Student: The target is a bacterial HicB-like antitoxin domain-containing protein.

Target sequence: MMNSRHLQYNVIFRPEPEGGFTALVPSLAGCISFGKDLSKAKEMIIDAIQGYLASLQKHGEPIPSDDENFVSSISIPKSLKAHYA

Starting antibody Fv: VH: DVQLQESGPSLVKPSQTLSLTCSVTGDSITRGYWSWIRKFPGNRLEYMGYVDSSGDAYYNPSLKSRISITRDTSKNQYYLDLNSVTTEDTATYYCANQHFDYWGQGTLVTVSA VL: DIVLTQSPATLSVTPGNSVSLSCRASQSVDKYLHWYQQKSHESPRLLIKYASTLESGIPSRFSGSGSGTDFTLSINSVETEDFGMYFCQQLYRRPLTFGGGTKLEIK

Tutor: All structures and binding changes here are computational predictions, not measurements.

Student: Numbering each chain sequentially, what happens with heavy-chain Asp52Tyr plus light-chain Tyr32Met?

Tutor: Predicted binding is reduced. In the parent sequence, Asp52 forms a salt bridge with target Lys40, while Tyr32 rests against target Leu24, Gly30 and Ile32. The variant cannot be placed reliably, so the lost charge, the lost ring or both could be responsible.

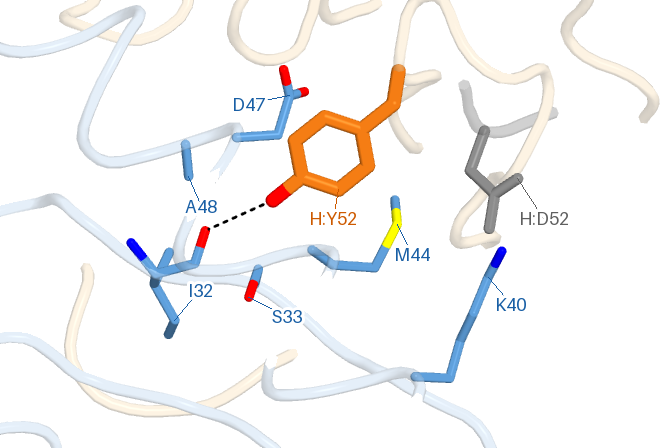
Heavy-chain Asp52Tyr, with the old side chain gray, the new one orange, and target residues including Lys40, Met44 and Asp47 blue. In every panel, a dashed line is a polar contact in that particular model; a bond that most other predictions lack is treated as absent in the text.

Student: What about heavy-chain Tyr33Met with light-chain Tyr50Phe?

Tutor: Predicted binding is essentially unchanged, and the parent sequence stays. Tyr33 hydrogen-bonds to the backbone of target Phe34 and touches target Met44, whereas methionine makes no lasting contact. Phe50 still meets target Gly30 but loses Ala29. Neither tyrosine seems indispensable.

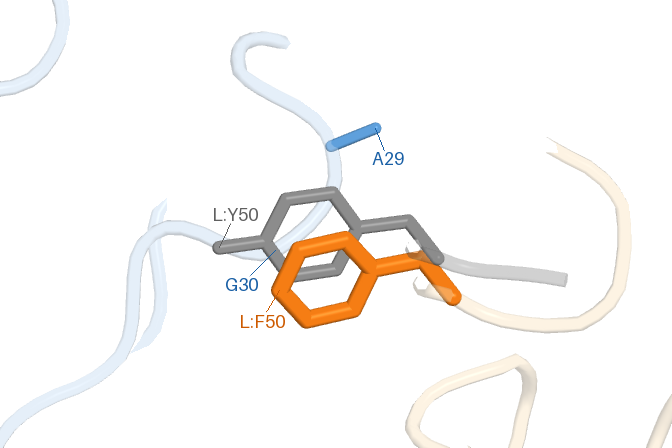
Light-chain Tyr50Phe beside target Ala29 and Gly30.

Student: And light-chain Tyr92Phe alone?

Tutor: Computed binding stays about level, so it is not kept. Phenylalanine retains the backbone hydrogen bond and packing with target Arg14, but loses the side-chain hydrogen bond and the contact with target Leu24. The hydroxyl apparently adds little.

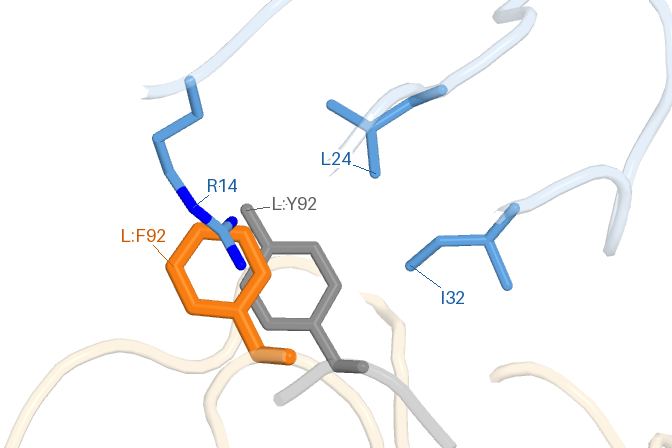
Light-chain Tyr92Phe with target Arg14, Leu24 and Ile32.

Student: How do light-chain Ser56Arg and Arg93Lys fare?

Tutor: The calculation disfavors them. Ser56 only grazes target His59, while Arg93 forms a salt bridge with target Glu16 and lies against target Arg14 despite their like charges. Lysine keeps the charge but lacks arginine's flat guanidinium group, which may matter. Without a dependable pose, though, neither substitution can be singled out.

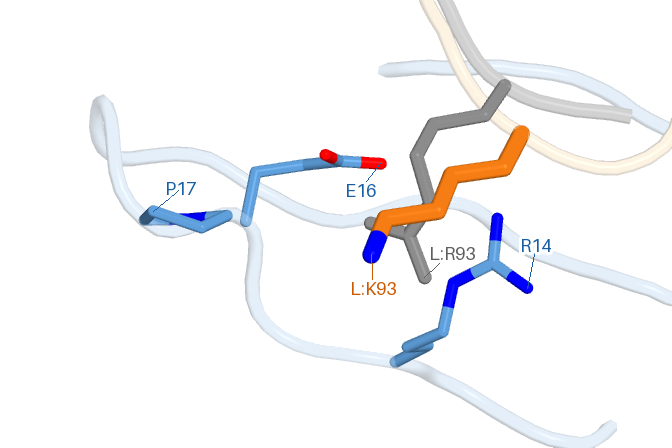
Light-chain Arg93Lys near target Arg14, Glu16 and Pro17.

Student: What does heavy-chain Ala57Thr do?

Tutor: It leaves predicted binding about the same and is set aside. Neither side chain steadily touches the target. A salt bridge appears elsewhere, between heavy-chain Asp1 and target Lys58, without evident benefit.

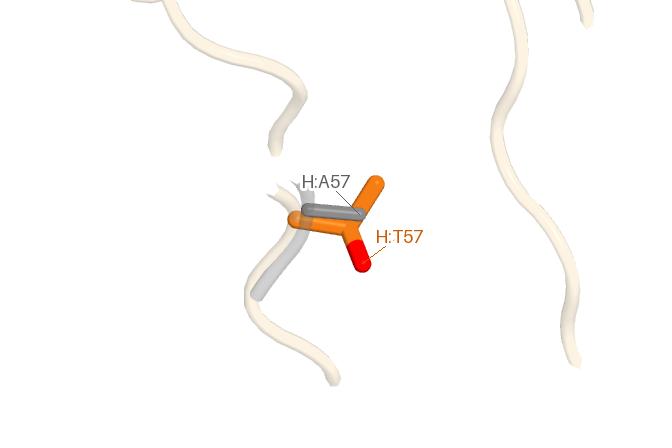
Heavy-chain Ala57Thr, with no target residue close enough to draw.

Student: Suppose heavy-chain Gly32Thr and Asp52Ile are combined?

Tutor: Computed binding goes down, and the variant's placement is uncertain. In the parent sequence, the Gly32 backbone hydrogen-bonds to target Asp47, and a branched threonine might distort that loop. Isoleucine also cannot replace the Asp52 salt bridge to target Lys40.

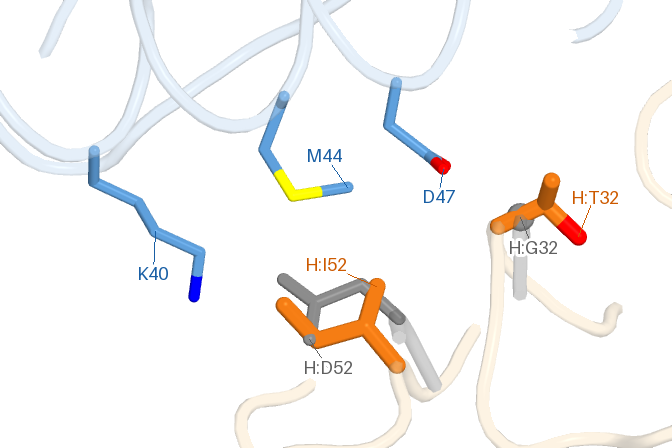
Heavy-chain Asp52Ile and Gly32Thr laid onto the parent pose, with target Lys40, Met44 and Asp47.

Student: What about light-chain Tyr92Thr and Arg94Gly?

Tutor: That pair is computed to be unfavorable. Tyr92 lies against target Arg14 and Leu24, and Arg94 against target Phe34. No trustworthy pose emerges, but shrinking both side chains plausibly removes useful packing, and glycine may loosen the loop.

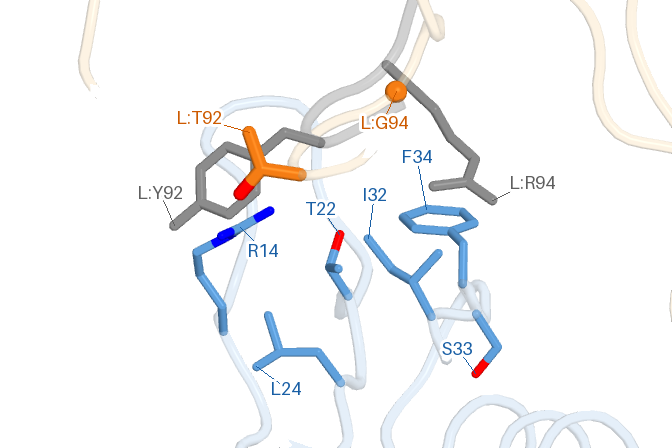
Light-chain Tyr92Thr and Arg94Gly among target residues including Arg14, Leu24 and Phe34.

Student: And light-chain Leu91Phe?

Tutor: Predicted binding is improved, and this variant becomes the parent sequence. Leucine hardly reaches target Ile32, whereas phenylalanine packs against it. The gain belongs to this single substitution, probably because the larger ring covers more of that hydrophobic strand residue.

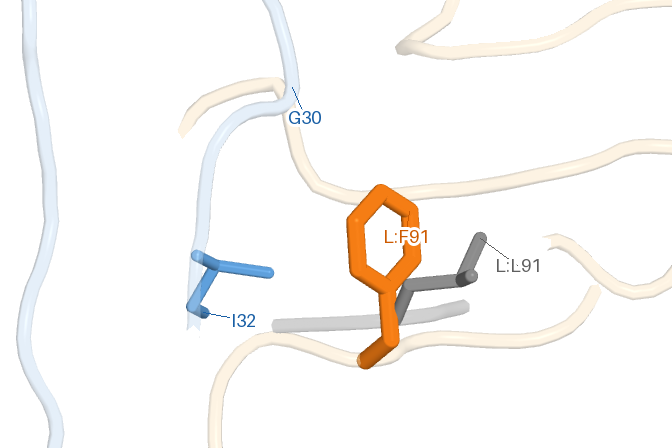
Light-chain Leu91Phe beside target Gly30 and Ile32.

Student: How does light-chain Arg94Glu fare?

Tutor: Computed binding goes down sharply. In the current parent sequence, Arg94 both contacts target Phe34 and forms a salt bridge with target Glu18. The variant has no reliable placement, but glutamate would likely repel Glu18 and offer less surface for packing.

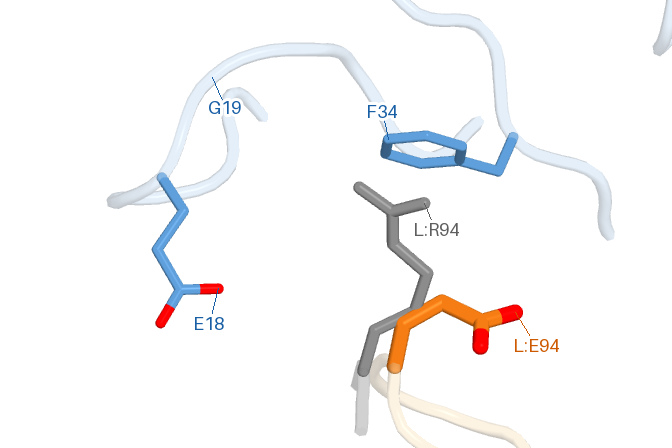
Light-chain Arg94Glu with target Glu18, Gly19 and Phe34.

Student: What happens with heavy-chain Gln98Lys and His99Trp, both in CDR-H3?

Tutor: The calculation favors them, and both are carried forward. Gln98 only brushes target Ile32, and His99 has no stable contact. Lys98 now hydrogen-bonds to the target's Ile32 backbone and Ser33 and touches its Ala48, while Trp99 lies against target Ala48 and Tyr52. Heavy-chain Tyr33 also gains packing against target Phe34. The larger side chains seem to bridge a gap, though their separate contributions are unknown.

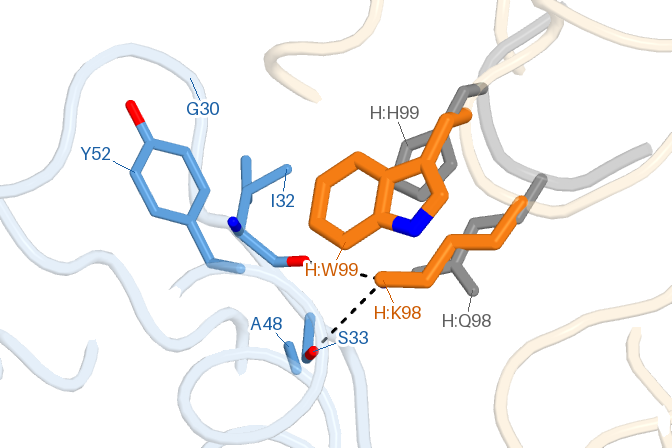
Heavy-chain Gln98Lys and His99Trp with target residues including Ile32, Ser33, Ala48 and Tyr52.

Student: What about light-chain Tyr50His and Leu54Arg?

Tutor: Computed binding goes up, so both join the parent sequence. His50 keeps tyrosine's packing against target Ala29 and Gly30 and adds a hydrogen bond to the Ala29 backbone. Such small loop residues leave their backbone accessible, which may suit a compact polar ring. Position 54 makes no steady contact before or after, but a contribution from it cannot be excluded.

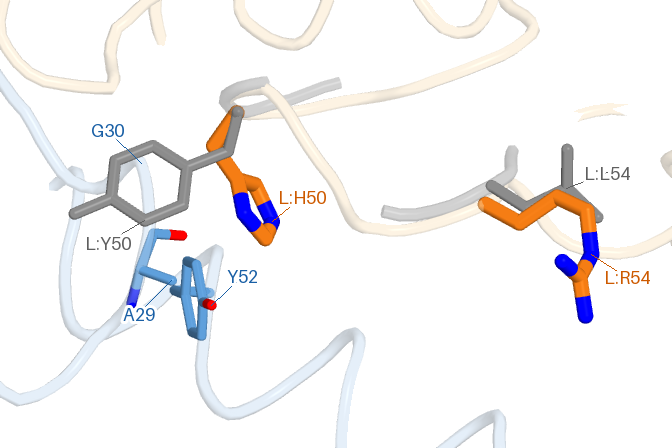
Light-chain Tyr50His and Leu54Arg with target Ala29, Gly30 and Tyr52.

Student: And heavy-chain Tyr33Gln with Ser54His?

Tutor: This variant is computed to be favorable and becomes the parent sequence. Gln33 merely skims target Ser33, giving up tyrosine's packing against target Ser33, Phe34 and Met44 and its hydrogen bond to the Phe34 backbone. His54 trades serine's hydrogen bond to target Lys40 for packing across the helical residues Lys40, Glu43 and Met44. That broader contact may outweigh the losses, although neither substitution is tested alone.

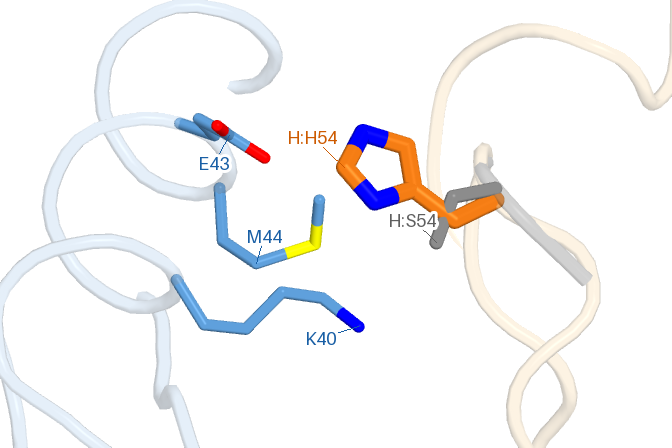
Heavy-chain Ser54His beside target Lys40, Glu43 and Met44.

Student: What do light-chain Tyr32Asn and Tyr92Glu do?

Tutor: They reduce predicted binding. Asn32 scarcely reaches target Leu24, Gly30 and Ile32, which tyrosine covers. Glu92 keeps the backbone hydrogen bond to target Arg14 and forms a salt bridge with it, but loses the ring's packing against Arg14 and Leu24. Heavy-chain Asp1 also pairs with target Lys58. The new salt bridges apparently cannot make up for the lost aromatic packing.

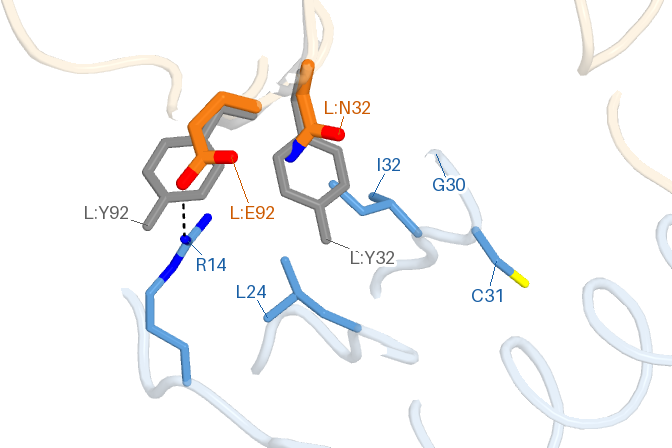
Light-chain Tyr92Glu and Tyr32Asn with target residues including Arg14, Leu24, Gly30 and Ile32.

Student: How about heavy-chain Asp52Trp with light-chain Tyr32Ile?

Tutor: The calculation strongly disfavors it. Asp52 pairs with target Lys40 and now also touches target Met44, while Tyr32 covers the target's Leu24, Gly30 and Ile32 patch. The new contacts cannot be read with confidence. Tryptophan removes the charge and may crowd the helix, and isoleucine may cover the patch poorly.

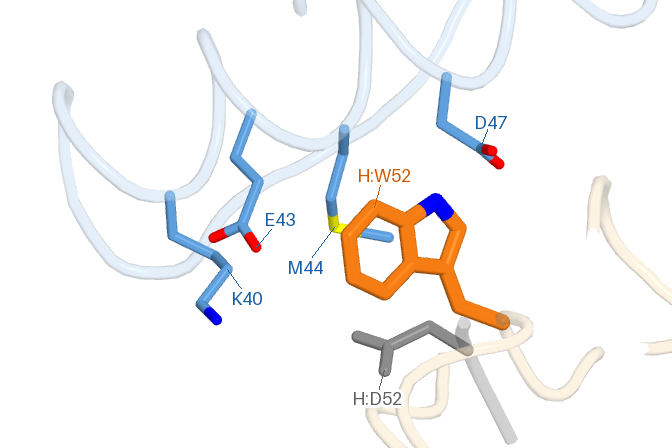
Heavy-chain Asp52Trp near target Lys40, Glu43, Met44 and Asp47.

Student: And heavy-chain Gly32Lys with Tyr50Glu?

Tutor: Predicted binding is greatly reduced. Lys32 loses glycine's backbone hydrogen bond to target Asp47 and finds no steady partner, despite their opposite charges. Position 50 only grazes target Phe34 either way. Heavy-chain Gln33 gains contact with target Met44, but heavy-chain His54 loses target Glu43 and Met44, and heavy-chain Lys98 loses its bond to target Ser33. This suggests a disturbance spreading across neighboring loops.

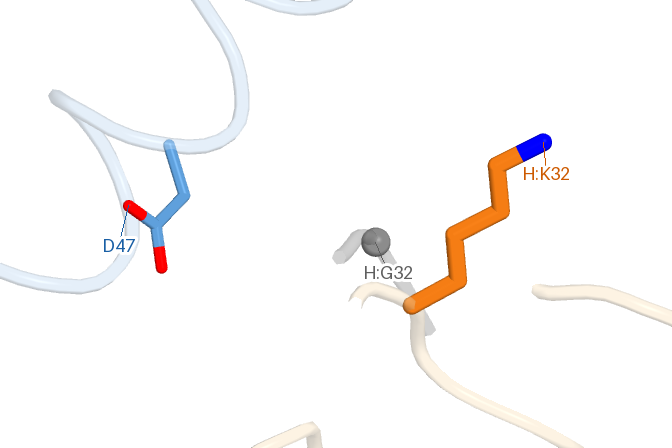
Heavy-chain Gly32Lys with target Asp47.

Student: What happens with heavy-chain His54Trp and light-chain Arg94Trp?

Tutor: Computed binding goes down steeply. His54 fits against target Lys40, Glu43 and Met44, and Arg94 against target Phe34. The tryptophans may be too bulky, or the lost positive charge may matter, but there is no credible pose to settle it.

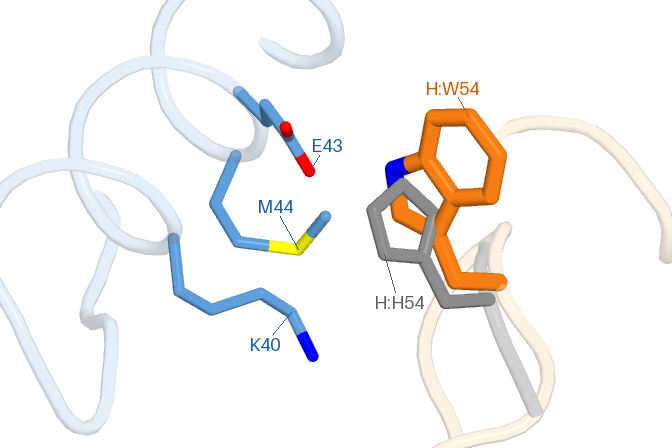
Heavy-chain His54Trp laid onto the parent pose, with target Lys40, Glu43 and Met44.

Student: Which design comes out best overall?

Tutor: The one carrying heavy-chain Tyr33Gln, Ser54His, Gln98Lys and His99Trp with light-chain Tyr50His, Leu54Arg and Leu91Phe. Its predicted binding is greatly improved over the start, and its interface is modelled with confidence.

Final sequence: VH: DVQLQESGPSLVKPSQTLSLTCSVTGDSITRGQWSWIRKFPGNRLEYMGYVDSHGDAYYNPSLKSRISITRDTSKNQYYLDLNSVTTEDTATYYCANKWFDYWGQGTLVTVSA VL: DIVLTQSPATLSVTPGNSVSLSCRASQSVDKYLHWYQQKSHESPRLLIKHASTRESGIPSRFSGSGSGTDFTLSINSVETEDFGMYFCQQFYRRPLTFGGGTKLEIK

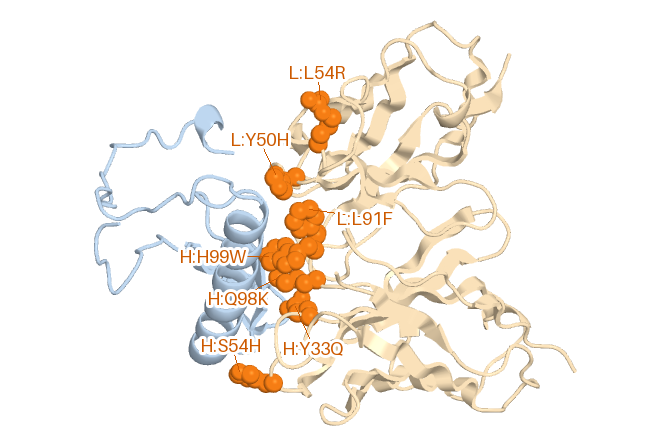
The whole final complex, with the target pale blue, the binder pale orange, and side chains that differ from the start as orange spheres.

Student: So what does this target want from a binder?

Tutor: The predictions favor aromatic rings over the target's Leu24, Gly30 and Ile32 patch, supplied by light-chain Tyr32 and Phe91, with Phe91 the only gain isolated on its own. Nearby, they favor light-chain His50 at the target's Ala29 backbone, tyrosine or phenylalanine at light-chain 92 against target Arg14, and light-chain Arg93 and Arg94 facing target Glu16 and Phe34.

On the target's helical surface, they favor heavy-chain Asp52 and Asp56 pairing with target Lys40, although Asp56 is never varied. Alongside sit a modest ring at heavy-chain 54 and glycine at heavy-chain 32, whose backbone meets target Asp47. Heavy-chain Lys98 and Trp99 together supply a long hydrogen-bond donor for target Ile32 and Ser33 and a broad ring for target Cys31, Ala48 and Tyr52.

The calculation clearly disfavors glutamate at light-chain 94. Paired substitutions, where blame is less certain, also argue against hydrophobic residues at heavy-chain 52, enlarging heavy-chain Gly32, tryptophans at heavy-chain 54 and light-chain 94, and trading the rings at light-chain 32 and 92 for smaller polar side chains, even when a salt bridge is gained.